The target is methylated-DNA--protein-cysteine methyltransferase from Halalkalibacterium halodurans.

Target sequence: MNLYQDYYFSPIGPMEILASDTHVRHIRFSTTPSHQRPNEQTDHCIRELTDYFAGTLTQFTVSIHMRGTPFQQEVWKALASIPYGDTRTYQQIAALIGRENAYRAVGQAISHNPLALVIPCHRVVGKTGKLTGFAWGVERKKQLLDHEAQSRYVSLRNVFPSSFPSEK

Starting binder: MDVLEDWELLLKEIMKNMTDDEKKRFKRKVKNARVSLKFYAKNHGGKVDDEEEKKVMKKFFEFFKAMVEANKKQREEEQ

Predicted complex (target, then binder):
């Protein structure tokens, strides 16, 4: 299997994208780049990451392949269902997968998310809205949530300007 | 001169020996840096002073410099 890598300097830190010939396999924040070996998958991922931070993309379409236990994959698929600009609690994710007593195990699976942003673990919060954990730092989590909340509001104004007066 | 003008001169030097495909990818990364500045301004109330902009562009420059060095090392190992 050929492996490819490239880097995206995001507003909240440099990101590393690892891909096969056909799928993006890892997206993580990194402080030191290695060499570049780009392909179509890394290029597509970087275009979508650029549009995400520009506020013009709400759903990733890049092809992904996630390696993990059946439980991890079940959790990650549930995370993927959280709409842009929305949040869920850890308990809500546990309930969604039919494992209401396993919220600590859900948190562990979330912390092993291989695909930052594309699998939106930043959208999972504590039951009071507390930002209790994020694999890449609570400050990045806050920035991502604030970004999505503000961009969702701006997008609604641009689509329905007569329905959203400037003061609202 | 501001940081962006100094940066553009450095970018031209970096690109002078690149292939057309390498230039295309590198220009996309420069474009991404400008998007990063817009995101940063939005998250700081739309106000980013010259010193904060310089810090962001310095991090971007250091990232690219490290990446160019890593590419050189990889080419040497493949010879």
């Amino acid at each position: 299997m050929n492996l490819y890598q490239d880097y995206y300097f995001s507003p909240i830190g440099p990101m590393e994208i690892l891909a096969s010939d056909t799928h993006v396999r890892h997206i993580r924040f990194s402080t030191t780049p290695s060499h570049q070996r780009p392909n179509e998958q890394t290029d597509h991922c970087i275009r979508e990451l650029t549009d995400y931070f520009a506020g013009t993309l709400t759903q990733f379409t890049v092809s992904i392949h996630m390696r993990g236990t059946p439980f991890q994959q079940e959790v990650w698929k549930a995370l993927a269902s959280i709409p842009y600009g929305d949040t869920r609690t850890y308990q809500q994710i546990a309930a969604l997968i039919g494992r209401e007593n396993a919220y600590r195990a859900v948190g562990q699976a979330i912390s092993h998310n291989p695909l930052a942003l594309v699998i939106p673990c930043h959208r999972v919060v504590g039951k009071t809205g507390k930002l209790t954990g994020f694999a890449w730092g609570v400050e990045r989590k806050k920035q991502l949530l604030d970004h999505e909340a503000q961009s969702r509001y701006v997008s609604l104004r641009n689509v329905f300007p007569s329905s959203f007066p400037s003061e609202k | 001169m501001d940081v962006l003008e100094d940066w553009e001169l450095l970018l031209k030097e970096i690109m002078k020996n690149m292939t057309d495909d390498e230039k295309k990818r590198f220009k996309r990364k420069v474009k991404n840096a400008r998007v990063s500045l817009k995101f940063y301004a939005k998250n700081h109330g739309g106000k980013v002073d010259d010193e904060e902009e310089k810090k962001v562009m310095k991090k971007f420059f250091e990232f690219f410099k490290a990446m160019v060095e890593a590419n050189k090392k990889q080419r040497e190992e493949e010879q």

Every structure and outcome here is a computed prediction, with nothing measured in a lab.

## Design 1

Q: Binder Lys55, in helix 3, makes no lasting contact with the target. What does K55Y do?

A: The prediction is essentially unchanged, so the starting binder remains the current lead. Tyrosine makes no lasting contact either, which probably explains the indifference.

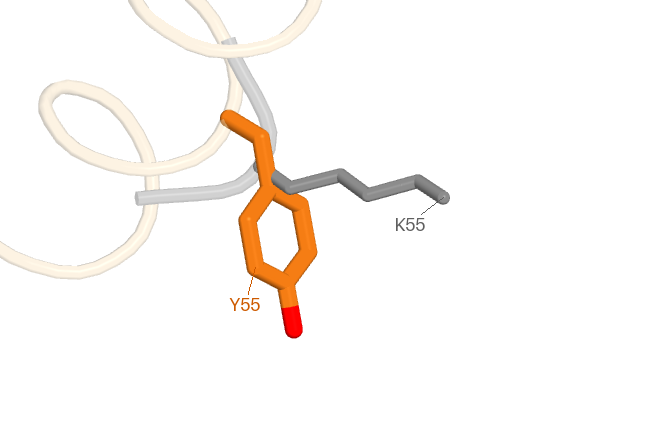
K55Y, with the old side chain gray and the new orange; target residues, blue in these close-ups, are too distant to appear. These views use one predicted model apiece and draw its polar contacts as dashes; the text goes by what most predictions agree on, which may be fewer bonds.

## Design 2

Q: In helix 2, Asn32 rests on target Thr50 and Asn43 grazes target His147. In helix 3, Met67 meets target Tyr7, Pro33 and Gln36. How do N32A, N43I and M67V fare together?

A: They come out far ahead in the prediction, and this design becomes the current lead. Ala32 keeps its contact, Ile43 lies against target His147 and Gln150, and Val67 retains Gln36, while binder Phe64 gains target Tyr7. Better nonpolar packing may be responsible, but no single mutation can be credited.

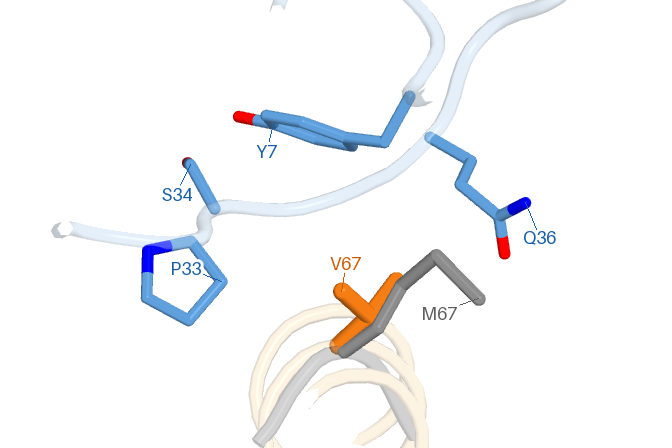
M67V with target Tyr7, Pro33, Ser34 and Gln36.

## Design 3

Q: Ala33 brushes target Phe9, while Tyr40 covers target Pro11, Ile12 and Gln143. What follows from A33S and Y40S?

A: The pair is disfavored by the calculation and dropped. Neither serine holds a contact. Stripping a large ring from a mostly nonpolar patch is the likelier cost.

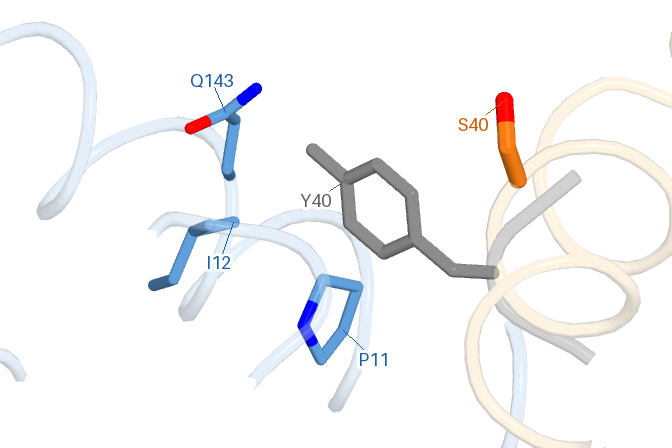
Y40S with target Pro11, Ile12 and Gln143.

## Design 4

Q: Val56, in helix 3, only skims target Phe9. What about V56E?

A: This design is predicted to bind more tightly and becomes the current lead. Glu56 also just skims Phe9, so its own contacts do not explain the gain. Elsewhere, binder Ser36 gains a hydrogen bond to the target's Thr50 backbone, and binder Tyr40 and Ile43 reach target His147 and Ser151, respectively.

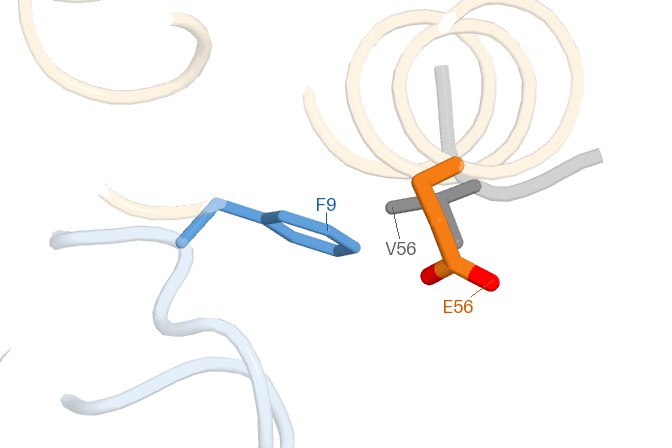
V56E with target Phe9.

## Design 5

Q: Met1 and Leu11 lie off the interface, and Ala33 brushes target Phe9. What do M1G, L11K and A33R change?

A: They are predicted to be tolerated, without benefit, so the current lead stays. Arg33 leans on target Phe9 and hydrogen-bonds to the Ser10 backbone, but binder Ser36 loses its bond to target Thr50. Gains and losses may cancel.

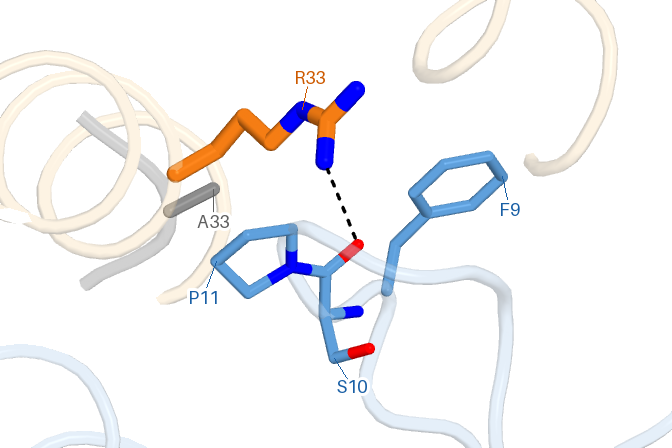
A33R with target Phe9, Ser10 and Pro11.

## Design 6

Q: Val3 has no target partner. Lys29, in helix 2, forms a salt bridge with target Asp6 and a hydrogen bond to the Tyr7 backbone. How do V3K and K29R fare?

A: The design comes out behind in the prediction and is set aside. Arg29 keeps both interactions and adds target Asp43 and Ile46, while Lys3 stays off the interface. Binder His44 loses target Gln150, but the contacts offer no clear explanation.

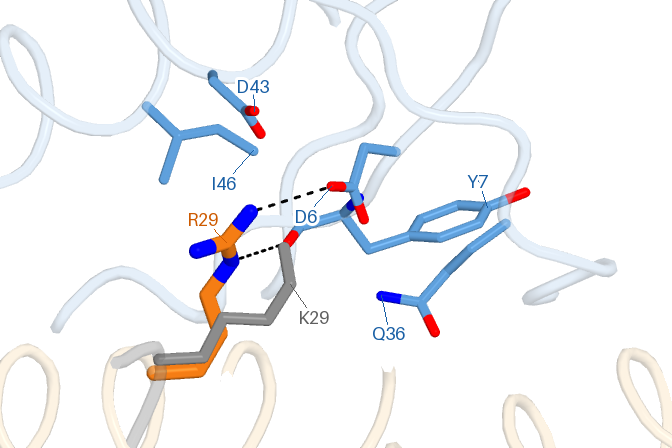
K29R with target Asp6, Tyr7, Gln36, Asp43 and Ile46.

## Design 7

Q: Ser36 sits against target Pro11 and hydrogen-bonds to Tyr8 and the Thr50 backbone. Binder Phe60 rests on target Phe9. What happens with S36N and F60Y?

A: The result is far less likely to bind, by the model, and is discarded. Asn36 keeps Pro11 but neither hydrogen bond, and Tyr60 still meets Phe9. Either the larger amide or the added hydroxyl may suit these nonpolar neighbors poorly.

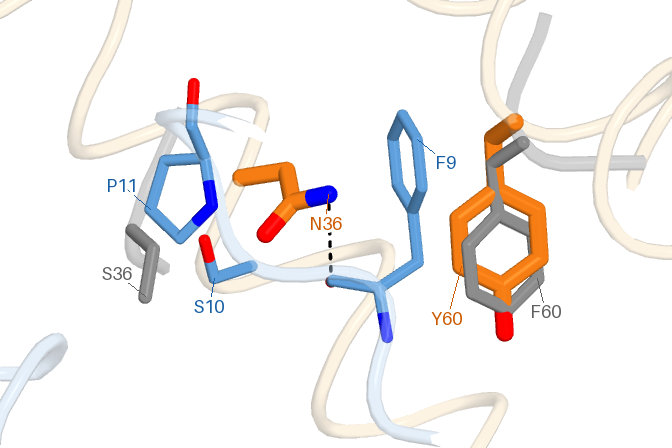
S36N and F60Y with target Phe9, Ser10 and Pro11, the old binder overlaid on the new pose.

## Design 8

Q: Val67 touches target Tyr7, Pro33 and Gln36. Binder Asn71 lies against target His35 and hydrogen-bonds to both the backbone and side chain of Gln36. What do V67H and N71V do?

A: The calculation strongly disfavors them, and the current lead stands. Both new residues contact only Gln36, His67 with a hydrogen bond, and the binder shifts. Losing nonpolar packing and the asparagine's paired bonds plausibly loosens helix 3.

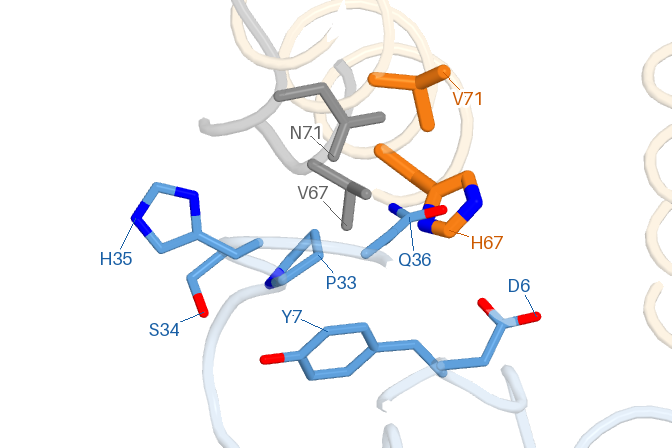
V67H and N71V with target Asp6, Tyr7 and Pro33 through Gln36.

## Design 9

Q: Glu56 skims target Phe9; Phe63 nestles among target Tyr7, Phe9, Pro14 and Pro33; Ala70 meets target Ser34 and His35. What comes of E56R, F63L and A70L?

A: Together they are predicted to be very damaging and are not kept. The binder moves, Arg56 loses contact, Leu63 retains only Phe9, and Leu70 hardly reaches Ser34. Leucine may be unable to replace the ring at 63, though the other mutations could contribute.

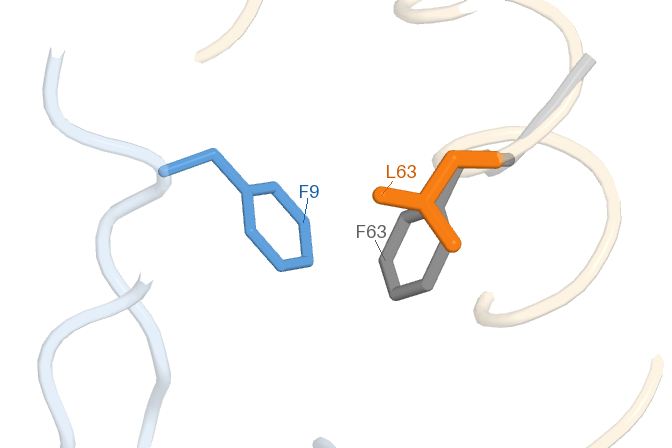
F63L with target Phe9, the old binder overlaid on the new pose.

## Design 10

Q: With Glu56 at the edge of target Phe9 and Phe63 in its pocket of rings, how do E56I and F63H fare?

A: This design is predicted to bind more weakly, leaving the current lead in place. Ile56 skims Phe9 and His63 keeps all four pocket contacts, yet the pose shifts and binder Ser36 loses its hydrogen bonds. Histidine may be too polar here, but the mutation at 56 also undoes an earlier gain.

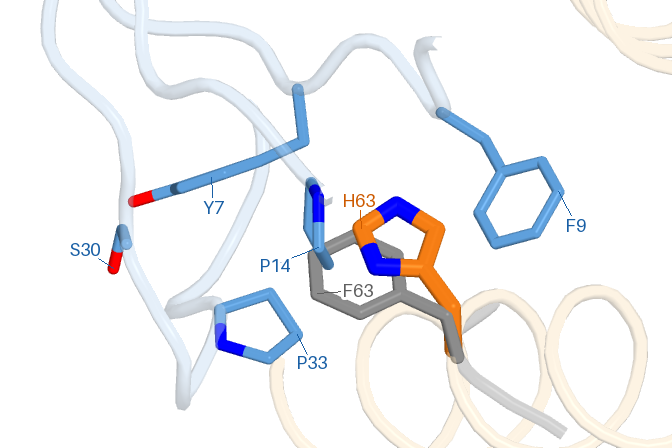
F63H with target Tyr7, Phe9, Pro14, Ser30 and Pro33.

## Design 11

Q: Ser36 lies beside target Pro11, bonded to Tyr8 and the Thr50 backbone. What does S36D do alone?

A: It comes out behind in the prediction and is dropped. Asp36 hydrogen-bonds to target Tyr8 and the Ala54 backbone and presses against Pro11, Thr50 and Phe53. Burying a charge probably costs more than these contacts repay.

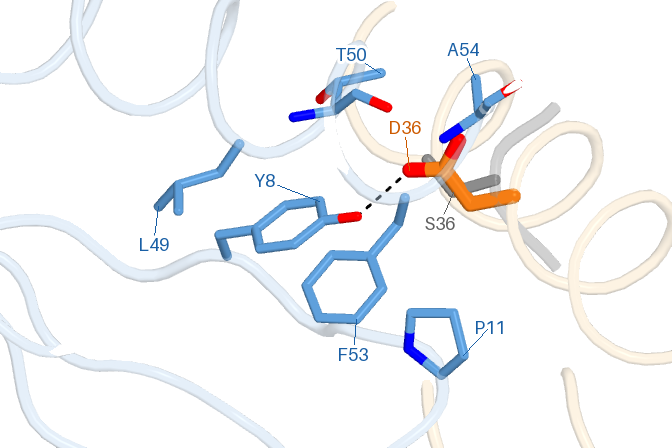
S36D with target Tyr8, Pro11, Leu49, Thr50, Phe53 and Ala54.

## Design 12

Q: Ser36 has those same partners, and Ala66, in helix 3, grazes target Pro33. What about S36V with A66K?

A: The pair is favored by the calculation and gives the new current lead. Val36 trades the hydrogen bonds for packing against target Pro11 and Phe53, and Lys66 lies along Pro33. Both plausibly cover nonpolar surface, although their shares cannot be separated.

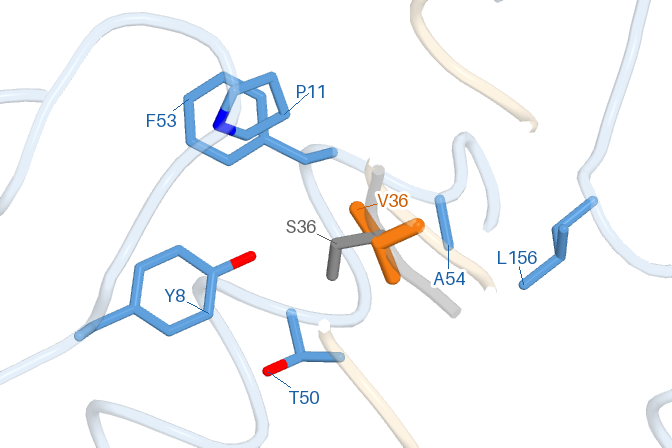
S36V with target Tyr8, Pro11, Thr50, Phe53, Ala54 and Leu156.

## Design 13

Q: Phe39, in helix 2, lies over target Ala54 and Gly55. What is the effect of F39K?

A: The design is predicted to bind much more weakly and is discarded. Lys39 finds no lasting partner, and binder Leu37, Tyr40 and His44 each lose a contact. The flat ring probably seats this stretch of helix as a flexible, charged chain cannot.

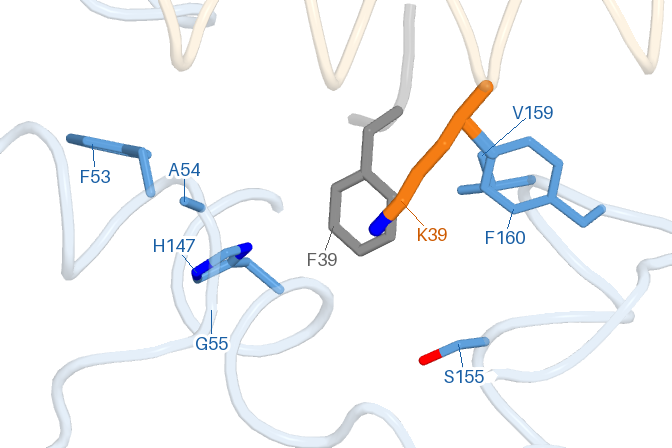
F39K with target residues including Phe53, Ala54, Gly55 and His147.

## Design 14

Q: Lys29 pairs with target Asp6 and the Tyr7 backbone, while Val68 is off the interface. How do K29R and V68A fare?

A: They come out level in the prediction, so the current lead is retained. Arg29 preserves both interactions and adds target Ile46, Ala68 makes no contact, and binder Phe64 and Val67 lose target Tyr7. Either positive side chain seems workable at 29.

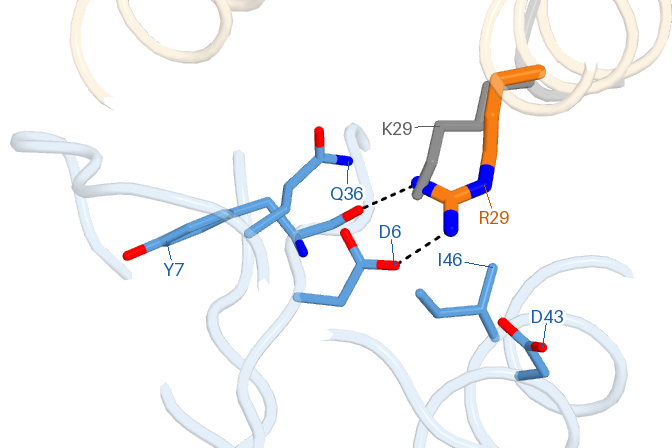
K29R with target Asp6, Tyr7, Gln36, Asp43 and Ile46.

## Design 15

Q: Trp7, in helix 1, has no target partner, Lys29 pairs with target Asp6, and Gln74 rests on target His35. What do W7Y, K29R and Q74V do?

A: They are predicted to be tolerated but bring no advantage, and are not adopted. Binder Tyr7 stays clear, Arg29 again adds target Ile46, and Val74 keeps His35. That contact apparently needs no amide.

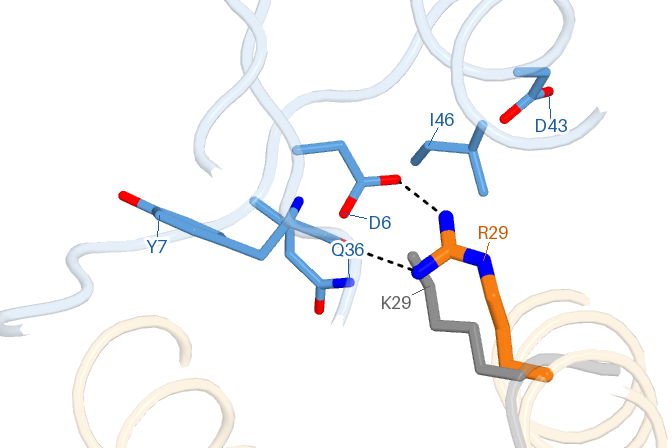
K29R beside target Asp6, Tyr7, Gln36, Asp43 and Ile46.

## Design 16

Q: In helix 3, Lys59 lies along target Phe9 and Phe64 meets target Tyr7. What follows from K59Q and F64L?

A: The design falls far behind in the prediction and is dropped. Gln59 loses contact, Leu64 merely brushes Phe9, and binder His44 loses its hydrogen bond to target His147. The shorter side chains probably leave the target's two rings less covered.

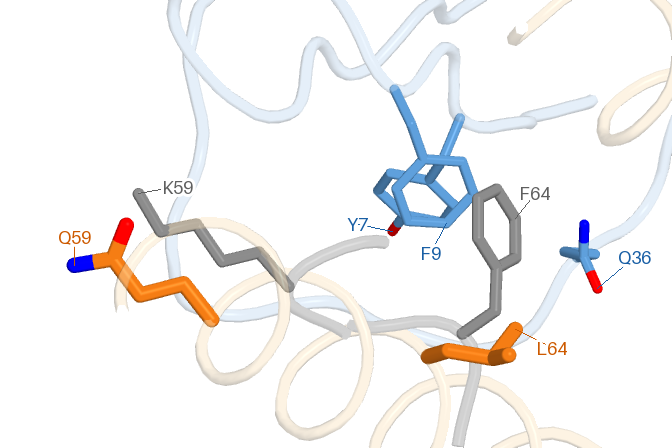
K59Q and F64L with target Tyr7, Phe9 and Gln36.

## What the predictions favor

Design 12 is the best overall, carrying N32A, S36V, N43I, V56E, A66K and M67V. It comes out far ahead of the starting binder in the prediction, with a confidently modelled interface.

Final binder: MDVLEDWELLLKEIMKNMTDDEKKRFKRKVKAARVVLKFYAKIHGGKVDDEEEKKEMKKFFEFFKKVVEANKKQREEEQ

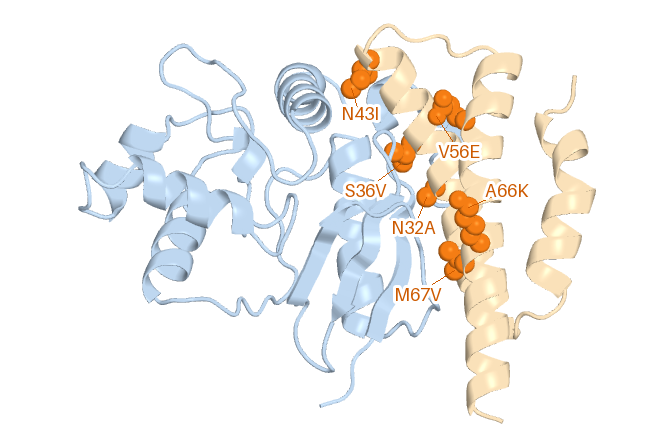
The final complex, target pale blue and binder pale orange, with side chains that differ from the start as orange spheres.

On binder helix 2, the predictions favor a small nonpolar residue at 36 against target Pro11 and Phe53, and aromatic rings at 39, over Ala54 and Gly55, and at 40, over Pro11 and Ile12. Binder Ile43 and His44 meet the target helix bearing His147 and Gln150. Positive side chains at 25 and 29 pair with target Asp43 and Asp6, respectively.

On helix 3, they favor phenylalanines at 60, 63 and 64, with Lys59, Lys66 and Val67, covering target Tyr7, Phe9, Pro14 and Pro33. Binder Asn71 supplies hydrogen bonds to target Gln36, and glutamate is preferred to valine at 56 for unclear reasons.

The clearest things to avoid are aspartate at 36 and lysine at 39, each tested alone. Designs that shrink the other interface rings or make them more polar also fall behind in the prediction, though always alongside other mutations. Extra contacts do not by themselves bring a predicted gain.